Side-chain changes in a minibinder against a Fulvivirga globin

The starting design was a helical minibinder of 86 residues, modelled against a globin domain-containing protein from Fulvivirga.

Target sequence: MEQTMEIGKITLVQNSYGRCLSSGKLLETFYENFLSSSRDVADKFRNTDFEQQRKLLRHGINLMIMYAAGNIAGQTGLKRIKESHSRGRMNIEPRFYALWKAALIKAIAEHDRDFNVEIKAAWNEVLDKGIVLITEGY

Starting design: SKEAFEAYLGEEDYAELIGYLSKSVLNWAKIFIGDPDVIRAFAKFLKKNGIDTDGLTKKQIEELYAEFVDSLPDEIFDYFFSLFFQ

In silico complex, binder last:
Amino acid sequence: MEQTMEIGKITLVQNSYGRCLSSGKLLETFYENFLSSSRDVADKFRNTDFEQQRKLLRHGINLMIMYAAGNIAGQTGLKRIKESHSRGRMNIEPRFYALWKAALIKAIAEHDRDFNVEIKAAWNEVLDKGIVLITEGY
Amino acid sequence: SKEAFEAYLGEEDYAELIGYLSKSVLNWAKIFIGDPDVIRAFAKFLKKNGIDTDGLTKKQIEELYAEFVDSLPDEIFDYFFSLFFQ
């Protein structure tokens, strides 16, 4: 059963995301962190067009924020991402999402001038809700 | 692919598509979508379906965006949305 995050926490994440994106380097930093976290991760990206990949990720994160907010568009989009990342498709193993989340939180901490423990907790809650949905039934 | 996406959008003028959106829908789209290409695709969806964007509530905009996302062919969806890679 889907649970909606408190509106105040969603607003914190939305504002944080906007600040991070305005730096222009959030997603570059994310991929630097993510690729360095594991050789298995780096191997999956060996032929990647990172300009396009950053656009994909930006939109995926937006869907996760929408999902945590109870937005039906977020739910619809994230279920399609779940399908594409599933065992029968890209087969993204659940263990990689821990590395993914850590890399993203680290990048947010570097790019959000207002970053604090409240914002960090709100981001973790958003990302965890989406990861639970995507990995459920793996 | 880029080619499939460009074919999906067609030749319709960018300014005309963005101009189709009311201020409230455009503001919502800038916050929640961000990417001008996706906003343009959403505007095209709304225009194609004859949606009057004036007076839409936030919930109505969210429902229309959900319909838009659900309408995307897999190759276009996969071109714009991922958490891991393509």

All structures and outcomes described here came from computation, and none was measured by experiment.

The binder sat against a mostly helical surface. Its helix 3 met target Asn62 and Met66, while its Asp35 and Val38 lay against target His59. Binder helix 5 ran past target Asn71, Ile72, Ala73 and Thr76. Where that helix turned into helix 6, target Arg80 formed hydrogen bonds to the binder backbone and a salt bridge with binder Asp74. The aromatic side chains of helix 6 covered target His59, Leu63 and Ile81. Beyond them, the binder's tail placed Leu83, Phe84 and Phe85 among largely nonpolar target side chains.

Each mutant was built on the best design so far, called the parent, and was compared with it.

1. For the Y65I/F84D mutant, predicted affinity declined. In the parent, binder Tyr65 rested on target Met66, and binder Phe84 sat among target Phe34, Phe45, His85, Ile92 and Phe96. The mutant could not be placed reliably, so its contacts were unknown. Burying a charged aspartate in an aromatic pocket was a plausible cost, although the two mutations were not tested apart.

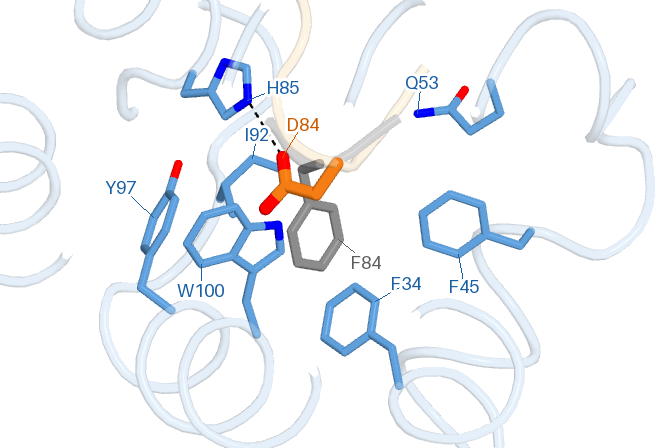
F84D is shown near target Phe34, Phe45, His85 and Ile92, with the old side chain gray, the new one orange and target residues blue. These views use one predicted model apiece and draw its polar contacts as dashes; the description keeps to bonds found in a majority of the models.

2. The F80V/F81K mutant's predicted engagement with the target faded. Both binder phenylalanines had lain against target His59, and Phe81 also reached target Leu63. No dependable arrangement emerged for the mutant. Valine offers less surface than a ring and lysine brings charge to a partly nonpolar patch, so either could have contributed.

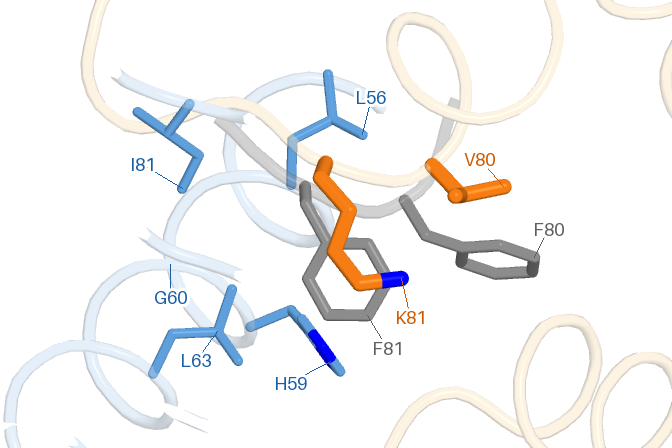
F80V and F81K are shown with target Leu56, His59, Leu63 and Ile81.

3. D37N/A66Y gave a large decline from the parent in predicted affinity. Binder Asp37 had only grazed target Lys55, whereas binder Ala66 fitted against target Ile72 and Ala73. The mutant's position was uncertain. Alanine lets helices approach closely, which made crowding by the much larger tyrosine the likelier explanation.

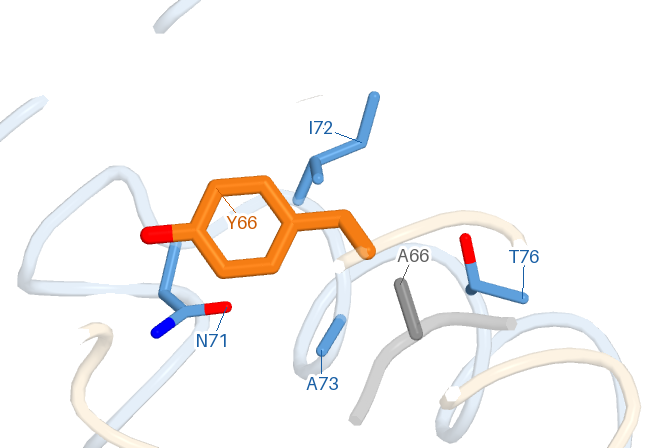
A66Y is shown with target Asn71, Ile72, Ala73 and Thr76.

4. The L72D/Q86I mutant was predicted to engage the target far less strongly than the parent. The backbone of binder Leu72 had formed a hydrogen bond with target Arg80, and binder Gln86 had leaned on target Leu56. No trustworthy complex was obtained. Since a backbone bond does not require a particular side chain, the old contacts did not explain so large a loss.

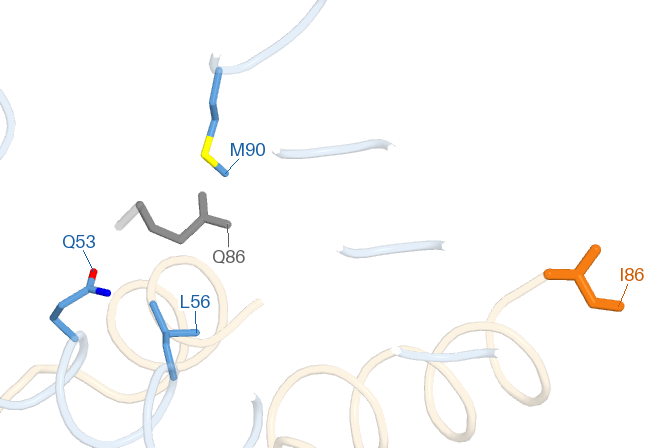
Q86I is shown overlaid on the parent's pose, with target Gln53, Leu56 and Met90.

5. The computed effect of V38E/A66F on binding was a large reduction. Binder Val38 had touched target His59, and binder Ala66 had faced target Ile72 and Ala73. The mutant found no well-defined placement. Another large ring at position 66 again suggested a lack of room, though the new charge at position 38 may also have mattered.

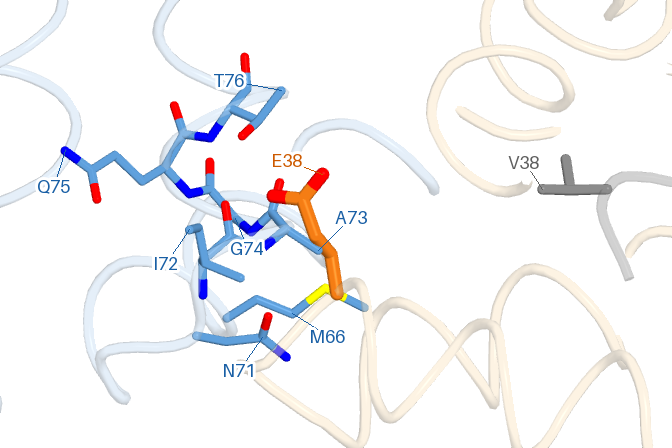
V38E is shown overlaid on the parent's pose, with target Met66, Asn71, Ile72 and Ala73.

6. For the Y65L/F84I mutant, predicted affinity fell sharply. The mutations replaced the binder rings that had met target Met66 and the pocket around target Phe34 and Phe45, and the new contacts could not be assigned. Both replacements were nonpolar, so hydrophobicity alone was apparently not enough. Isoleucine, short and branched near the backbone, may have fitted poorly where a flat ring had been.

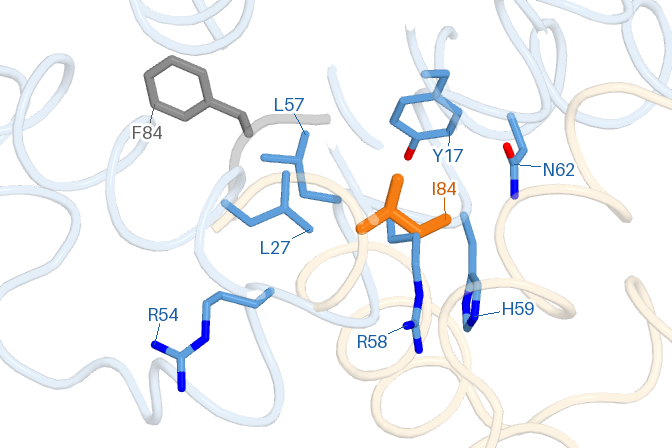
F84I is shown overlaid on the parent's pose, with target Leu57, Arg58, His59 and Asn62.

7. The F81L/Q86L mutant's predicted engagement remained steady, and the parent was kept. Binder Leu81 still touched target His59 but no longer Leu63, while binder Leu86 preserved the contact with target Leu56. Target His59 lost binder Asp35 and Val38 as partners and gained a hydrogen bond from binder Tyr65. Binder Ala66 and Phe84 added contacts with target Thr76 and Met64, respectively. The gains and losses appeared to balance.

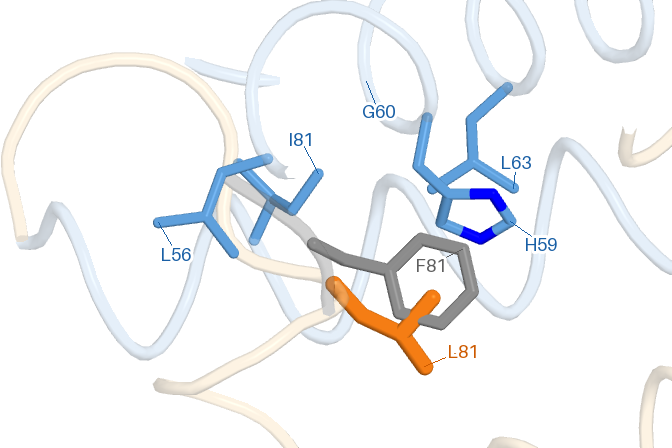
F81L is shown with target Leu56, His59, Leu63 and Ile81.

8. V69A/L72Q produced a steep decline from the parent in modelled affinity. Both binder positions had offered backbone hydrogen bonds to target Arg80, and the mutant could not be positioned with confidence. Removing nonpolar bulk may have loosened the turn that presented those backbone groups, but the contacts alone did not establish a cause.

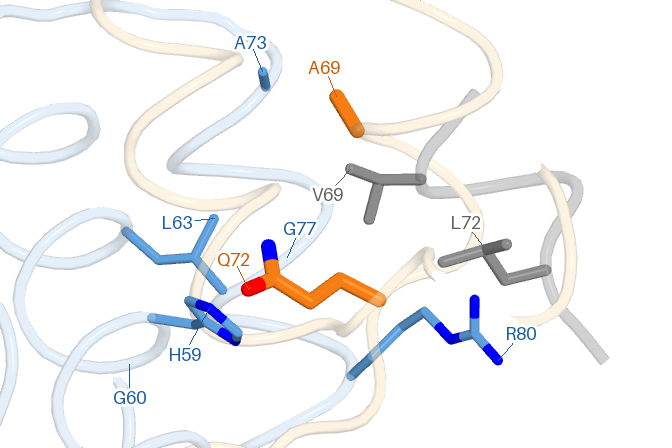
V69A and L72Q are shown overlaid on the parent's pose, with target Leu63, Ala73, Gly77 and Arg80.

9. The E62S/Y65V mutant was expected to engage the target about as strongly as the parent, which stayed in place. Binder Ser62 formed a hydrogen bond with target Asn71, where glutamate had simply rested. Binder Val65 met target Ala73 instead of Met66, and Met66 also lost binder Trp28. Position 65 thus tolerated an aliphatic residue here, which pointed toward the loss of binder Phe84 as the main problem in mutants 1 and 6.

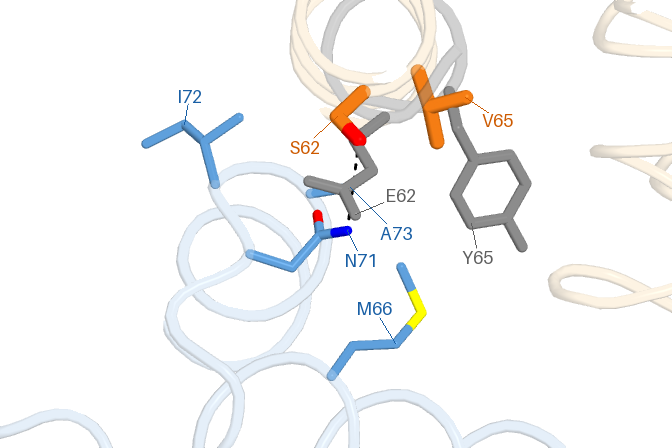
E62S and Y65V are shown with target Met66, Asn71, Ile72 and Ala73.

10. The predicted effect of L72E/Y79H on binding was neutral, and neither mutation was retained. Binder Glu72 kept the backbone bond to target Arg80. Binder His79 gave up the tyrosine's contacts with target Gln52 and only brushed target Leu56, so those contacts seemed dispensable. Because glutamate was tolerated at position 72, mutants 4 and 8 could not be explained by a simple need for a nonpolar residue there.

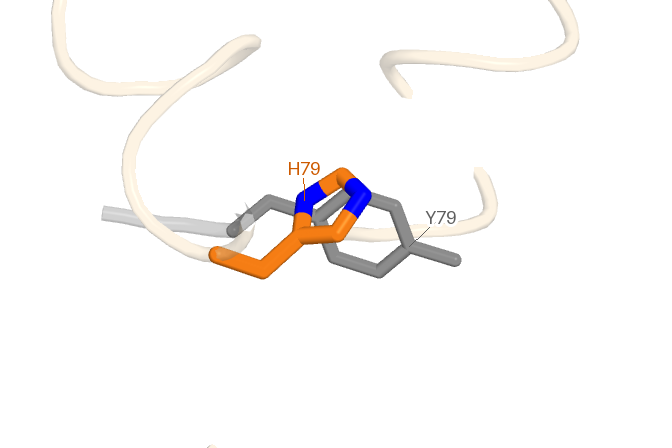
Y79H is shown with the parent overlaid on the mutant's pose and no target residue near enough to draw.

11. For the I33Y/F77W mutant, computed affinity declined. Binder Ile33 had scarcely reached target His59 and Asn62, and Tyr33 gained a backbone hydrogen bond with target Arg58. Binder Trp77 stayed against target Gly77 and Arg80 but lost the phenylalanine's contact with target Ile81. Binder Tyr65 and Asp70 also parted from target Met66 and Thr76. The larger indole may have seated less well, though its effect was not isolated.

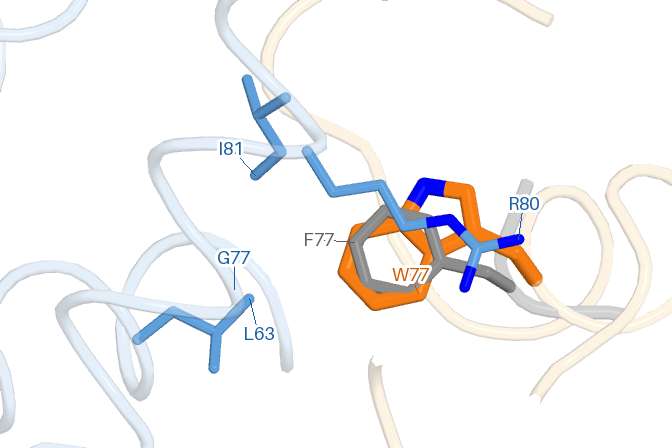
F77W is shown with target Leu63, Gly77, Arg80 and Ile81.

12. The F32N/F85P mutant was predicted to engage the target more strongly, and it became the parent. Binder Asn32 kept the backbone bond to target Asn62. Binder Pro85 only skimmed target Asn47, whereas Phe85 had covered target Lys44, Phe45, Met90 and Ile92. The binder shifted, gaining hydrogen bonds from its Asp70 backbone to target Arg80 and from its Asp78 to target Ser84. Its Ile76 reached target Leu56, while its Asp35 and Val38 left target His59. Proline restricts the backbone and may have favored this new seating, but neither mutation could be credited alone.

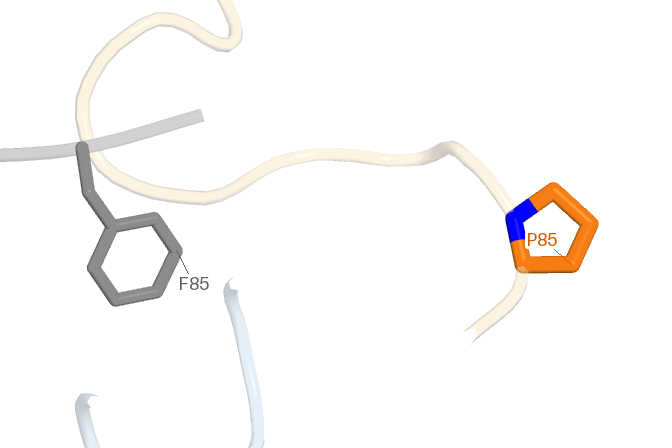
F85P is shown with the parent overlaid on the mutant's pose and no target residue near enough to draw.

13. The F5G/N32I mutant's modelled engagement weakened. Binder position 5 had no lasting target contact before or after. Binder Ile32 traded the backbone bond with target Asn62 for packing against target Met66, and binder Tyr65 and Val69 gained contacts elsewhere. The interface therefore gave no clear explanation. Glycine may have destabilized binder helix 1, since it forms helices poorly and leaves a gap in place of a ring.

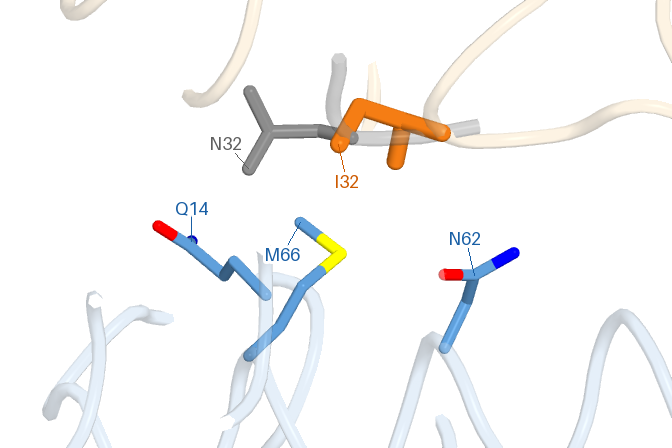
N32I is shown with target Gln14, Asn62 and Met66.

14. F80L/S82N showed no real departure from the parent in predicted affinity and was not carried forward. In the shifted parent, binder Phe80 lay among target Met64, Ile81, His85, Tyr97 and Trp100. Leu80 instead made a backbone hydrogen bond with target His59. Binder Ser82 had touched target Thr48, whereas Asn82 bonded to target Ser84 and rested on His85. These new interactions may have offset the lost aromatic packing.

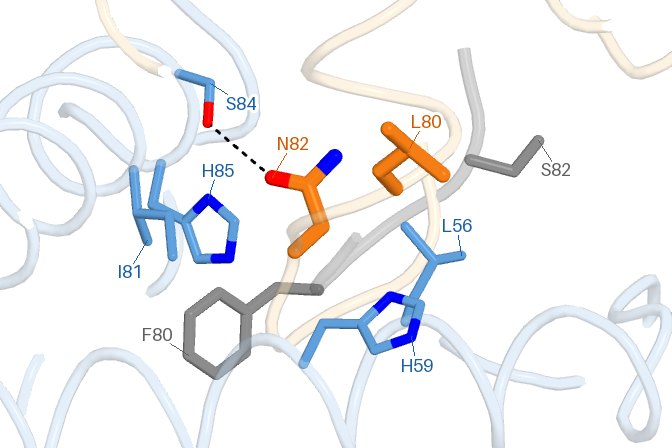
F80L and S82N are shown with target Leu56, His59, Ser84 and His85, the parent being overlaid on the mutant's pose.

15. The computed effect of D35Q/V69L on binding was an improvement, making this mutant the parent. Binder Asp35 had been at the edge of contact with target Arg58, whereas Gln35 lay against target Lys55 and His59. Binder position 69 moved from target Leu63 to Ala73 and regained its backbone bond to target Arg80. The binder shifted again, bringing its Asn32 onto target Met66 and its Val38 back to His59, while its Asp70 and Ile76 lost contacts. The longer reach of either new side chain may have helped.

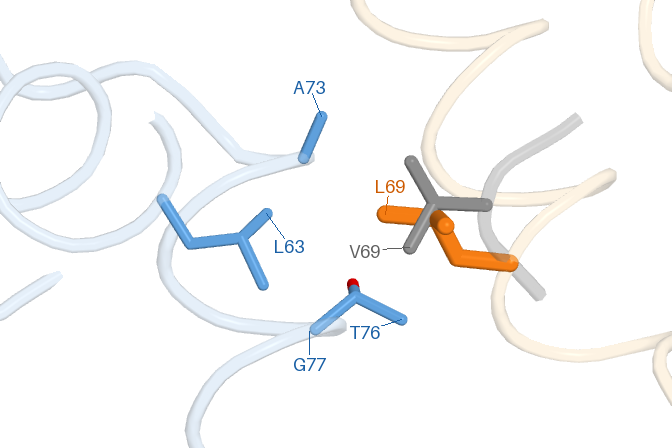
V69L is shown with target Leu63, Ala73, Thr76 and Gly77.

16. For the A66G/F84L mutant, predicted affinity dropped. Without the alanine methyl group, binder Gly66 lost its packing on target Ile72 and made only glancing contact with Ala73 and Thr76. Binder Leu84 stayed in the aromatic pocket, losing target Phe96 but gaining His85 and Trp100. Binder Asp78 lost its bond to target Ser84. A looser helix 5, a poorer pocket fit or both could have outweighed the new contacts.

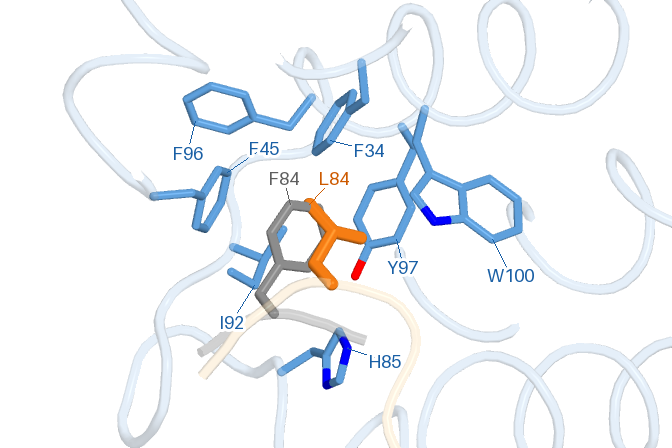
F84L is shown with target Phe34, Phe45, His85, Phe96 and Trp100.

17. The L69I/F80L mutant's predicted engagement intensified, and it became the parent. Binder Ile69 kept the backbone bond to target Arg80 and settled against target Thr76 and Gly77 instead of Ala73. Binder Leu80 gave up the phenylalanine's contacts with target His59 and hardly reached Leu56. Target His59 exchanged binder Gln35 and Val38 for Ile33 and a hydrogen bond from Tyr65, and binder Glu62 bonded to target Asn71. A better fit of isoleucine was a reasonable inference, though the two mutations were not separated.

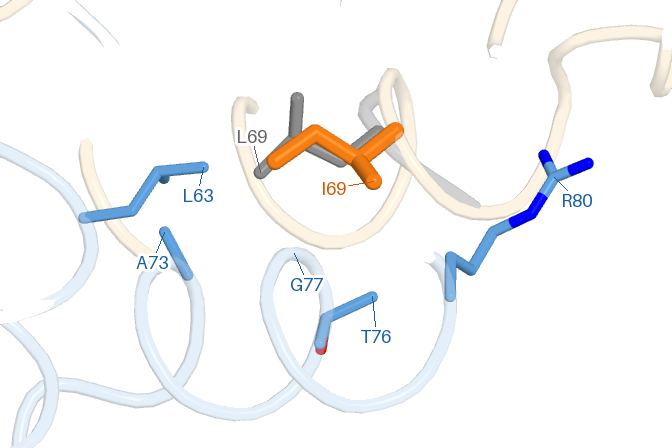
L69I is shown with target Ala73, Thr76, Gly77 and Arg80.

18. A66F/I69Q brought a large decline from the parent in expected affinity. Binder Ala66 and Ile69, about a helical turn apart, had together covered target Ile72, Ala73, Thr76 and Gly77. The mutant yielded no reliable complex. As in mutants 3 and 5, a ring at position 66 probably crowded the target, and polar glutamine may have been a poor substitute for isoleucine in this close packing.

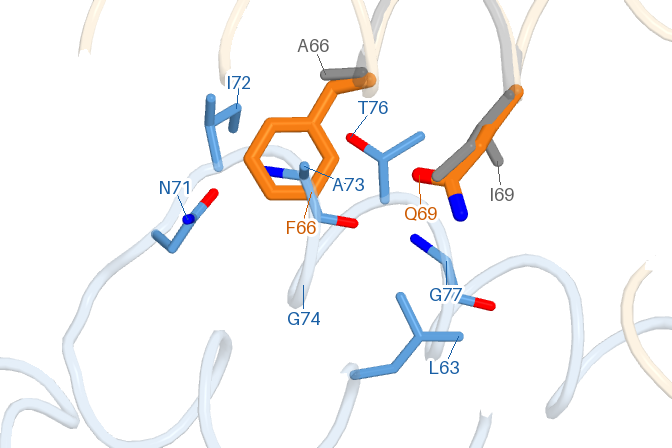
A66F and I69Q are shown overlaid on the parent's pose, with target Ile72, Ala73, Thr76 and Gly77.

19. The K2R/F84L mutant was predicted to engage the target far less strongly than the parent. Binder position 2 had no persistent target contact with either side chain. Binder Leu84 retained target Phe34, Phe45 and Ile92 but lost Phe96 and Tyr97, and binder Tyr65 no longer packed against target His59. Since K2R was a conservative change outside the interface, incomplete filling of the aromatic pocket was the likelier cause.

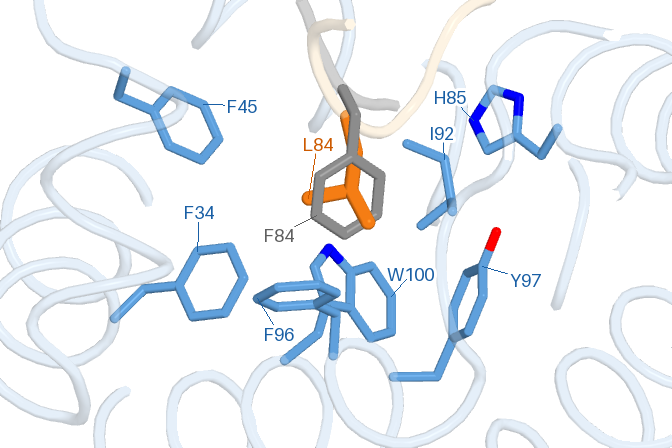
F84L is shown with target Phe34, Phe45, Ile92, Phe96 and Tyr97.

The best design overall was mutant 17, which carried F32N/D35Q/V69I/F80L/F85P relative to the start. It was predicted to bind far better than the starting design, and its interface was modelled with confidence.

Final design: SKEAFEAYLGEEDYAELIGYLSKSVLNWAKINIGQPDVIRAFAKFLKKNGIDTDGLTKKQIEELYAEFIDSLPDEIFDYLFSLFPQ

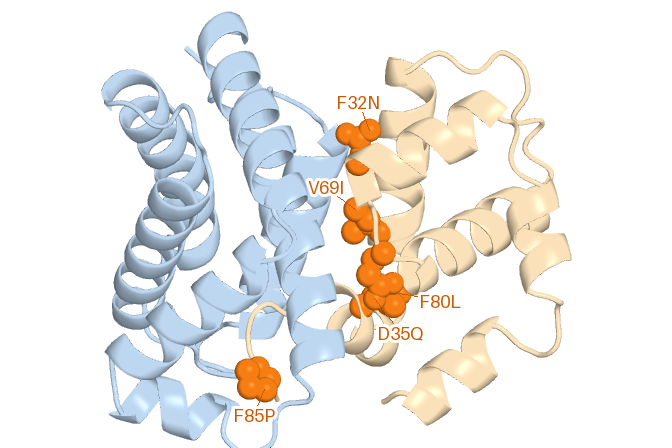
The whole final complex is shown with the target pale blue, the binder pale orange and the side chains that differ from the start as orange spheres.

Because the mutations came in pairs, preferences at single positions remained inferences. The predictions most consistently favored phenylalanine at binder position 84, filling the pocket of target Phe34, Phe45, Ile92, Phe96 and Tyr97. They also favored a close fit along binder helix 5, with alanine at 66 against target Ile72 and Ala73, and a branched nonpolar residue at 69, isoleucine in the best design, against target Thr76 and Gly77.

Around these anchors, the favored design held target Arg80 through the backbone of binder residues 69 and 72 and a salt bridge from binder Asp74. Binder Asp78 paired with target Ser84 and Arg89, binder Phe77 and Leu83 covered target Ile81, and binder Ile33, Tyr65 and Phe81 surrounded target His59. Asparagine at binder position 32, glutamine at 35, leucine at 80 and proline at 85 accompanied gains, while positions 62, 65, 72, 79, 81 and 86 each tolerated a substitution.

The predictions argued most clearly against aromatic bulk at binder position 66 and against replacing the ring at 84 with a charged or aliphatic side chain. Less firmly, they disfavored glycine at 5 or 66, alanine or glutamine at 69, tryptophan at 77 and lysine at 81.